Client: Which surface does my binder cover? The target is an XRE-family HTH domain DNA-binding transcriptional regulator from Flavobacteriaceae.

Target sequence: MTNAQNFLKINRERTGLSLQDMATIIGYDVGNLSKIESGKLDANMRIALAYHIILKIPLERLFKYHYPEITFDCMERASKLKSVLEEGYPTTTVVKRITNLDIVIERLEGLHTHYASA

Starting 83-residue minibinder: SNMTKEERLDRQEALMEEHYQLLLKQLPLRFKAFKAQFTAEKLKAAGKDPKLAKKLEKKHARLQKQIEAVEKQMAEVAAKIDQ

Computed backbone of the complex, before any changes:
């Protein structure tokens, strides 16, 4: 059981399209598509875009859980990377990388605040 | 069951939304817990301000308990989604 649940299946079911219908339209194995809809297998880019296009549902709605989770994970990793760089000698290249990491962290924190206030 | 297909999908989607709102409630707690732990670890590594580092570790532990309480609520909602 994970927080990476998606909204692919429920949105497909509202259209009345069967899983086999969707698999046929996309040109993808129906068994693997079942695993993707249930969250047992990650959607690759082709599958994610196909659902977005065919169902006319924004990716942010289809993968609603993924956006805040990825935002947090990326912020955490960026913070740790910045700390590692700060421990080293501050060459011009390292200083530029730290500056860009600050921009990235600020952007991700801005997104986090947006999700948390919604 | 007396529920139509549309009613079952509406119920399922409402439960998924409730589950998502709990994730959003947990998210600021996870941010605060990360910052507390991260800052405490940096202070300890630098040999600075051991009293603040200990205070931040206690804050992290308190926040972790709150995060776990929300995870329990999320699991309870998730169990209903397939019913």
């Amino acid at each position: 059981m994970t927080n990476a649940q998606n909204f692919l299946k429920i949105n497909r079911e509202r259209t009345g399209l069967s899983l086999q219908d969707m698999a046929t339209i996309i040109g993808y194995d129906v068994g693997n598509l079942s695993k993707i809809e249930s969250g047992k297998l990650d959607a690759n880019m082709r599958i994610a875009l196909a659902y977005h296009i065919i169902l006319k549902i924004p990716l942010e709605r289809l993968f609603k859980y993924h956006y805040p989770e990825i935002t947090f994970d990326c912020m955490e990793r960026a913070s740790k990377l910045k700390s590692v760089l700060e421990e080293g000698y501050p060459t011009t290249t390292v200083v530029k990388r730290i500056t860009n990491l600050d921009i990235v962290i600020e952007r991700l924190e801005g997104l986090h605040t947006h999700y948390a206030s919604a | 069951s007396n529920m139509t297909k549309e009613e079952r999908l509406d119920r399922q989607e409402a439960l998924m939304e409730e589950h998502y709102q709990l994730l959003l409630k947990q998210l600021p707690l996870r941010f605060k817990a990360f910052k507390a732990q991260f800052t405490a670890e940096k202070l300890k590594a630098a040999g600075k301000d051991p009293k603040l580092a200990k205070k931040l570790e206690k804050k992290h532990a308190r926040l972790q308990k709150q995060i776990e309480a929300v995870e329990k609520q999320m699991a309870e909602v998730a169990a209903k989604i397939d019913q």

Consultant: Its first helix lies along a largely helical surface, from target I10 and R14, past Y65, F72 and M75, to E86. All structures and mutation effects here come from computer predictions, not measurements. Each candidate is compared with the reference, the best design so far.

Client: Binder Q64, on the second helix, has no stable target contact. Is Q64E an improvement or a regression?

Consultant: Neither; predicted binding is on par. The glutamate makes no lasting contact either.

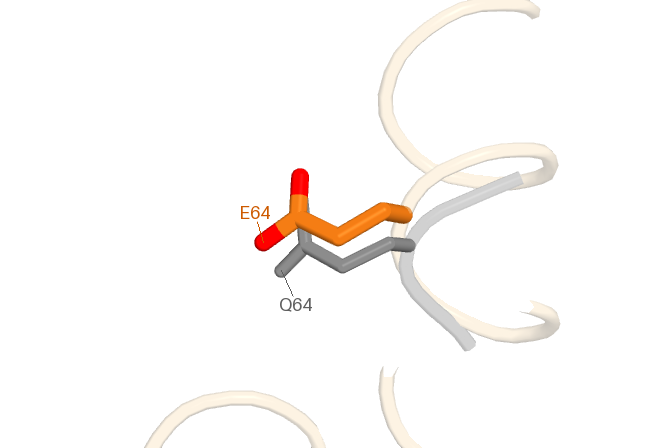
Q64E, with the old side chain gray and the new orange; target residues, blue in close-ups, are too distant to appear. These views use one predicted model apiece and draw its polar contacts as dashes; a bond that most other predictions lack is treated as absent in the text.

Client: Binder F38 rests against target S79, K80 and S83. Is F38L likely to hurt the interaction?

Consultant: No, it is predicted to stay about the same. Leucine only grazes the two serines, so the ring seems dispensable.

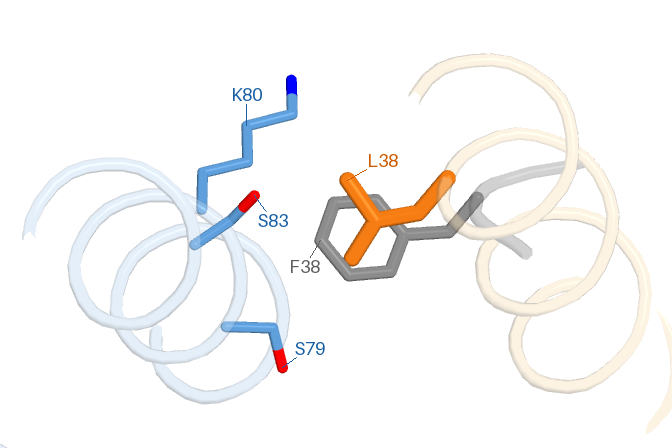
F38L with target S79, K80 and S83.

Client: Binder R30 forms a salt bridge with target E69 and touches F72. Say whether R30E raises binding.

Consultant: It doesn't; modelled binding is flat. Glutamate keeps the F72 contact and loses the bridge, which may contribute little or be offset by shifts in nearby packing.

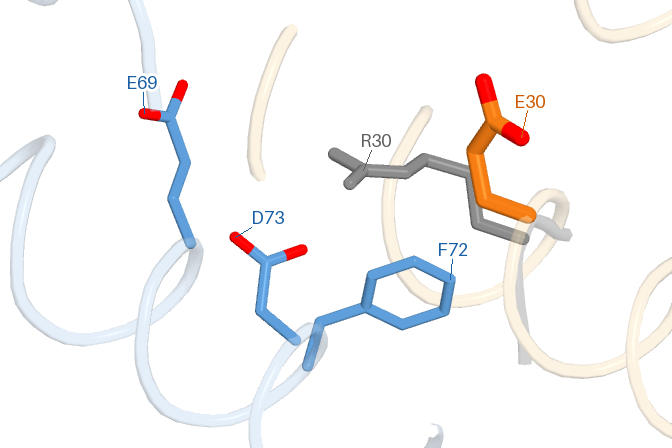
R30E with target E69, F72 and D73.

Client: Binder K5 hydrogen-bonds to the backbone of target E13. Would K5H raise or lower binding?

Consultant: Neither; binding is expected to hold steady. Histidine just brushes that residue, suggesting the bond matters little. The starting design remains the reference.

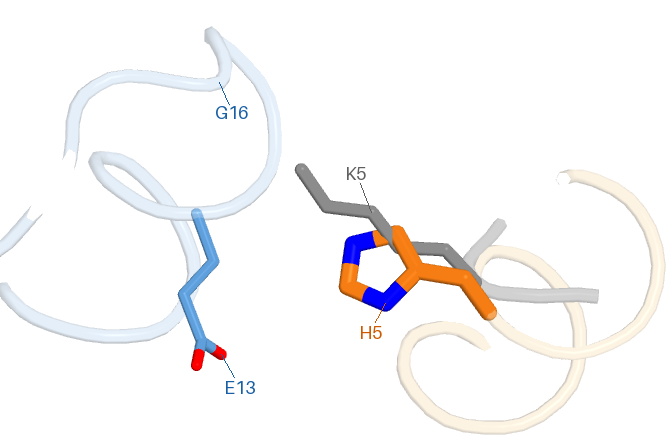
K5H with target E13 and G16.

Client: Binder F31 sits against target M75, E109 and H112. Would one anticipate weaker binding from F31I?

Consultant: No, better binding is predicted, and this becomes the reference. Isoleucine contacts target F72, M75 and E109, while binder Y20, L23 and L27 gain contact with target P68. A smaller hydrophobic group may let the helix settle more snugly.

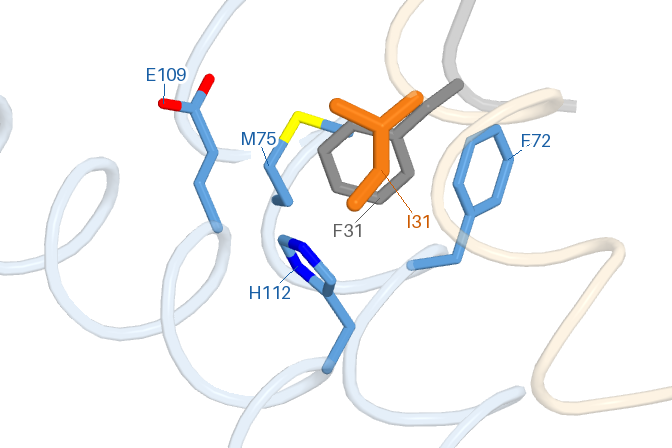
F31I with target F72, M75, E109 and H112.

Client: Binder F34 lies across target F72, M75, E76 and S79. Is F34S an improvement or a regression?

Consultant: A predicted regression. Serine hydrogen-bonds to target E76 but gives up the ring's packing. That bond probably cannot repay uncovering a partly hydrophobic patch.

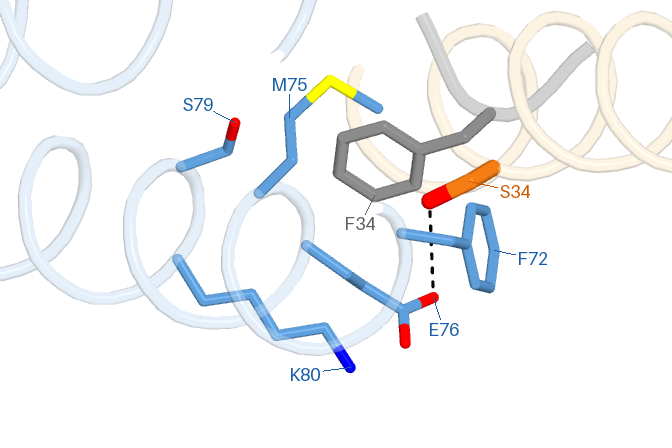
F34S with target F72, M75, E76 and S79.

Client: Binder Q21 has no consistent partner on the target. Is Q21E likely to hurt?

Consultant: No, the modelled interaction is much the same. The glutamate finds no partner either, and a new salt bridge from binder E17 to target R61 brings no evident net gain.

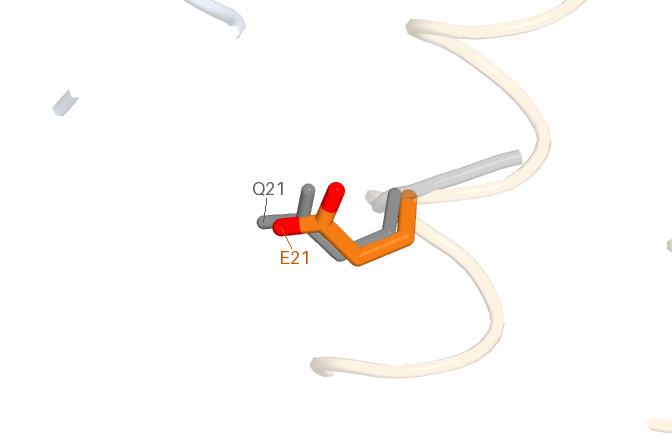
Q21E, with no target residue near enough to show.

Client: Binder Y20 leans on target K64, Y65 and P68. Say whether Y20H raises binding.

Consultant: It doesn't; computed binding is level. Histidine still touches K64 and Y65, and a hydrogen bond to the target's K64 backbone may make up for losing P68.

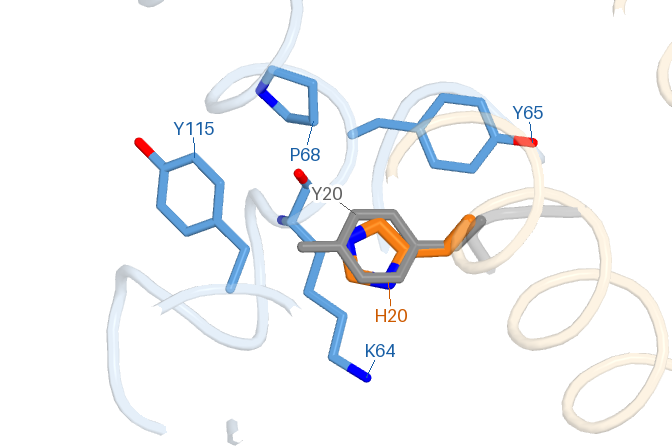
Y20H with target K64, Y65, P68 and Y115.

Client: Binder L23 touches target Y65 and P68. Would L23Q be expected to raise or lower binding?

Consultant: Raise it, by the predictions, so L23Q joins F31I in the reference. Glutamine keeps both contacts and hydrogen-bonds to the target's Y65 backbone, although binder H19 loses its bond to Y65. The amide plausibly helps by adding a polar anchor without sacrificing packing.

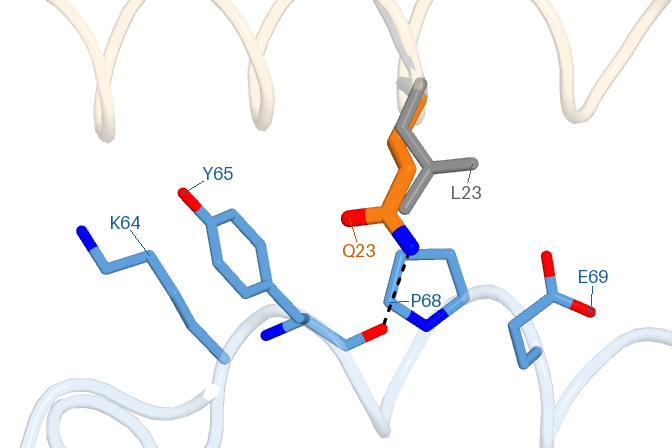
L23Q with target K64, Y65, P68 and E69.

Client: Binder Y20 still meets target K64, Y65 and P68. Would one anticipate that Y20F binds less well?

Consultant: Yes, weaker binding is predicted. Phenylalanine keeps those partners and adds target Y115, which binder L27 loses. The contacts don't clearly explain the drop, though histidine's tolerance suggests a polar group on the ring is useful.

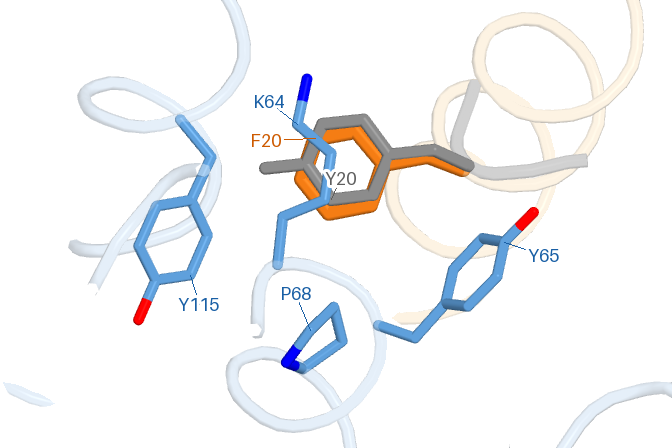
Y20F with target K64, Y65, P68 and Y115.

Client: Binder Q26 makes no persistent target contact. Is Q26R an improvement or a regression?

Consultant: Neither; it is predicted to perform on par. Arginine skims target E69 without forming a salt bridge, while binder Q23 loses its backbone bond and its contact with target P68.

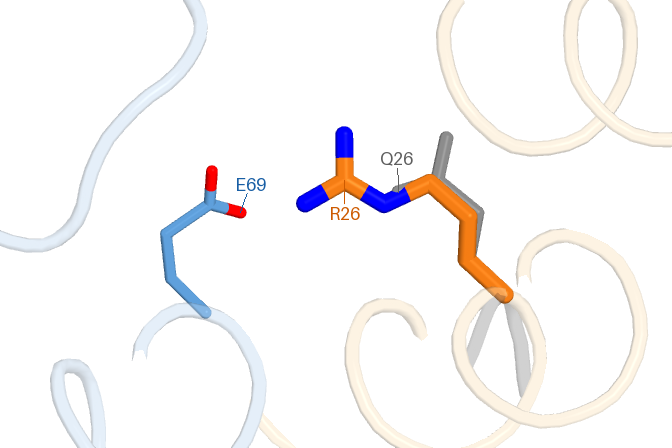
Q26R with target E69.

Client: Binder H19 rests on target Y65. Is H19Y likely to hurt the interaction?

Consultant: No, it is predicted to help, and the reference now includes it. Tyrosine touches target T2 as well as Y65. Binder M16 gains target A4, and binder A78 and I81, on the second helix, reach T2. The larger ring seems to help engage the target's N-terminal loop.

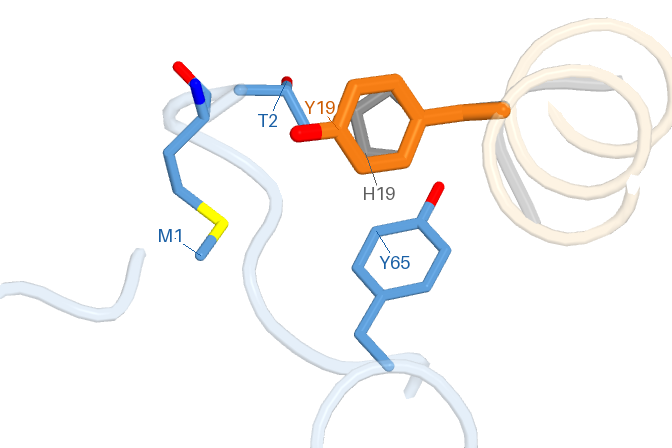
H19Y with target M1, T2 and Y65.

Client: Binder I31 now contacts target M75 and E109. Say whether I31N raises binding.

Consultant: It doesn't; it lowers predicted binding. Asparagine retains only M75, and its amide is probably a poor match for methionine. Being smaller than phenylalanine is apparently not enough.

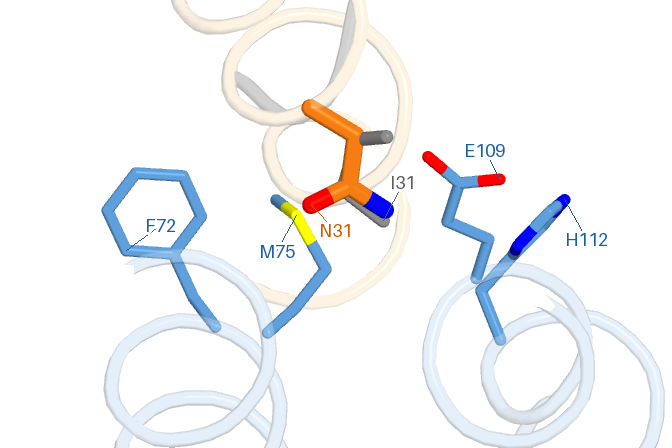
I31N with target F72, M75, E109 and H112.

Client: Binder L24 touches target Y115. Would L24W raise or lower binding relative to the reference?

Consultant: It is expected to lower it. Tryptophan spreads over target Y67, P68, L111, H112 and Y115, but binder L27 loses P68, H112 and Y115 while gaining target T71. The bulky ring likely displaces a well-seated neighbor.

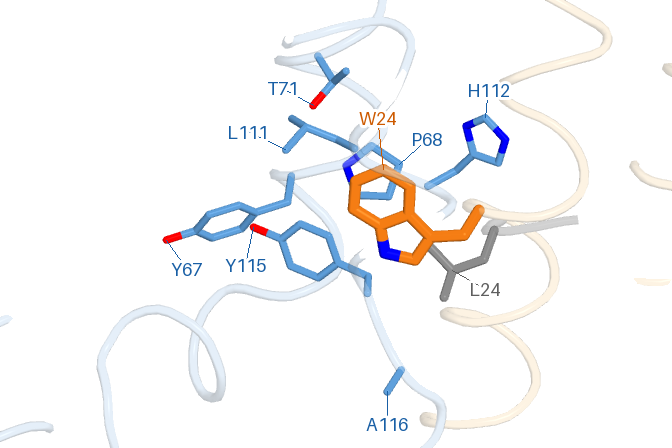
L24W with target Y67, P68, L111, H112 and Y115.

Client: Binder E6 only brushes target R14 in the reference. Would one anticipate weaker binding from E6Y?

Consultant: No, comparable binding is expected. Tyrosine has no stable contact, and there was probably little to lose.

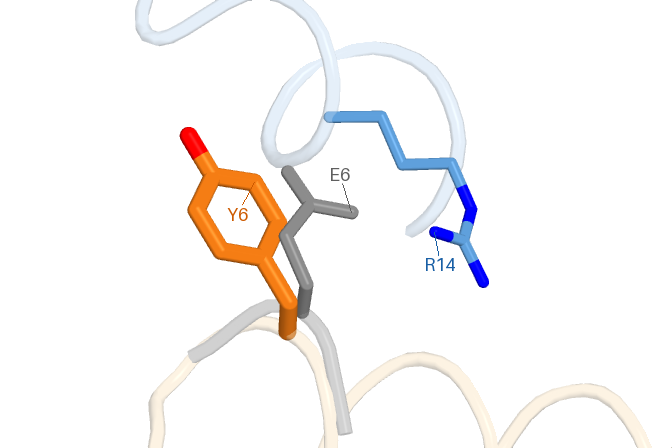
E6Y with target R14.

Client: Binder M16 nestles against target A4, F7 and I10, and its backbone hydrogen-bonds to target Y65. Is M16F an improvement or a regression?

Consultant: A large regression in predicted binding. Phenylalanine keeps the backbone bond and touches F7 and Y65, but loses A4 and I10. Binder I81 and D82 also lose contacts with the target's N-terminal loop. A rigid ring probably cannot fit where flexible methionine does.

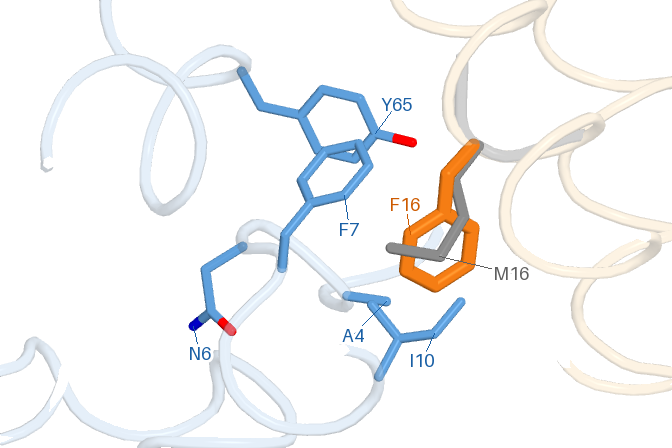
M16F with target A4, F7, I10 and Y65.

Client: Which design is best overall?

Consultant: F31I/L23Q/H19Y, predicted to bind far better than the start, with a confidently modelled interface.

Its sequence: SNMTKEERLDRQEALMEEYYQLQLKQLPLRIKAFKAQFTAEKLKAAGKDPKLAKKLEKKHARLQKQIEAVEKQMAEVAAKIDQ

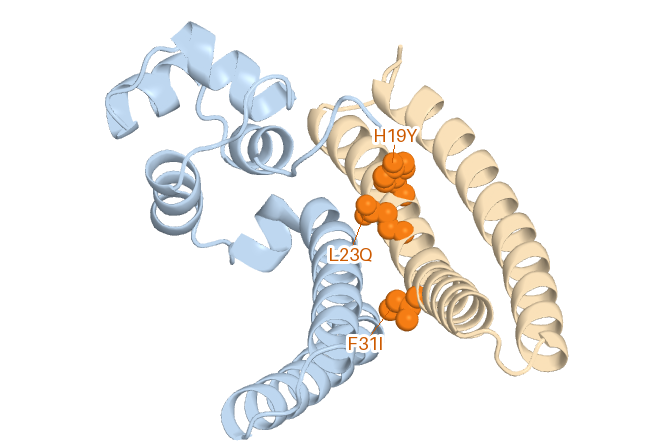
The final complex, with the target pale blue, the binder pale orange and the F31I/L23Q/H19Y side chains as orange spheres.

Client: What does this target want from a binder?

Consultant: The predictions favor a helix with closely fitted hydrophobic side chains: flexible methionine at binder position 16 against target A4, F7 and I10, leucine at 24 leaving room for binder L27, compact isoleucine at 31 beside target M75, and phenylalanine at 34 over target F72 and M75. Around target Y65, they favor residues that combine packing with a polar group: tyrosine at 19, tyrosine or histidine at 20, and glutamine at 23.

Binder positions 5, 6, 21, 26, 30, 38 and 64 each tolerate the one mutation tried, without benefit. The predictions argue against bulky rings at 16 or 24, small polar residues at 31 or 34, and a purely nonpolar ring at 20.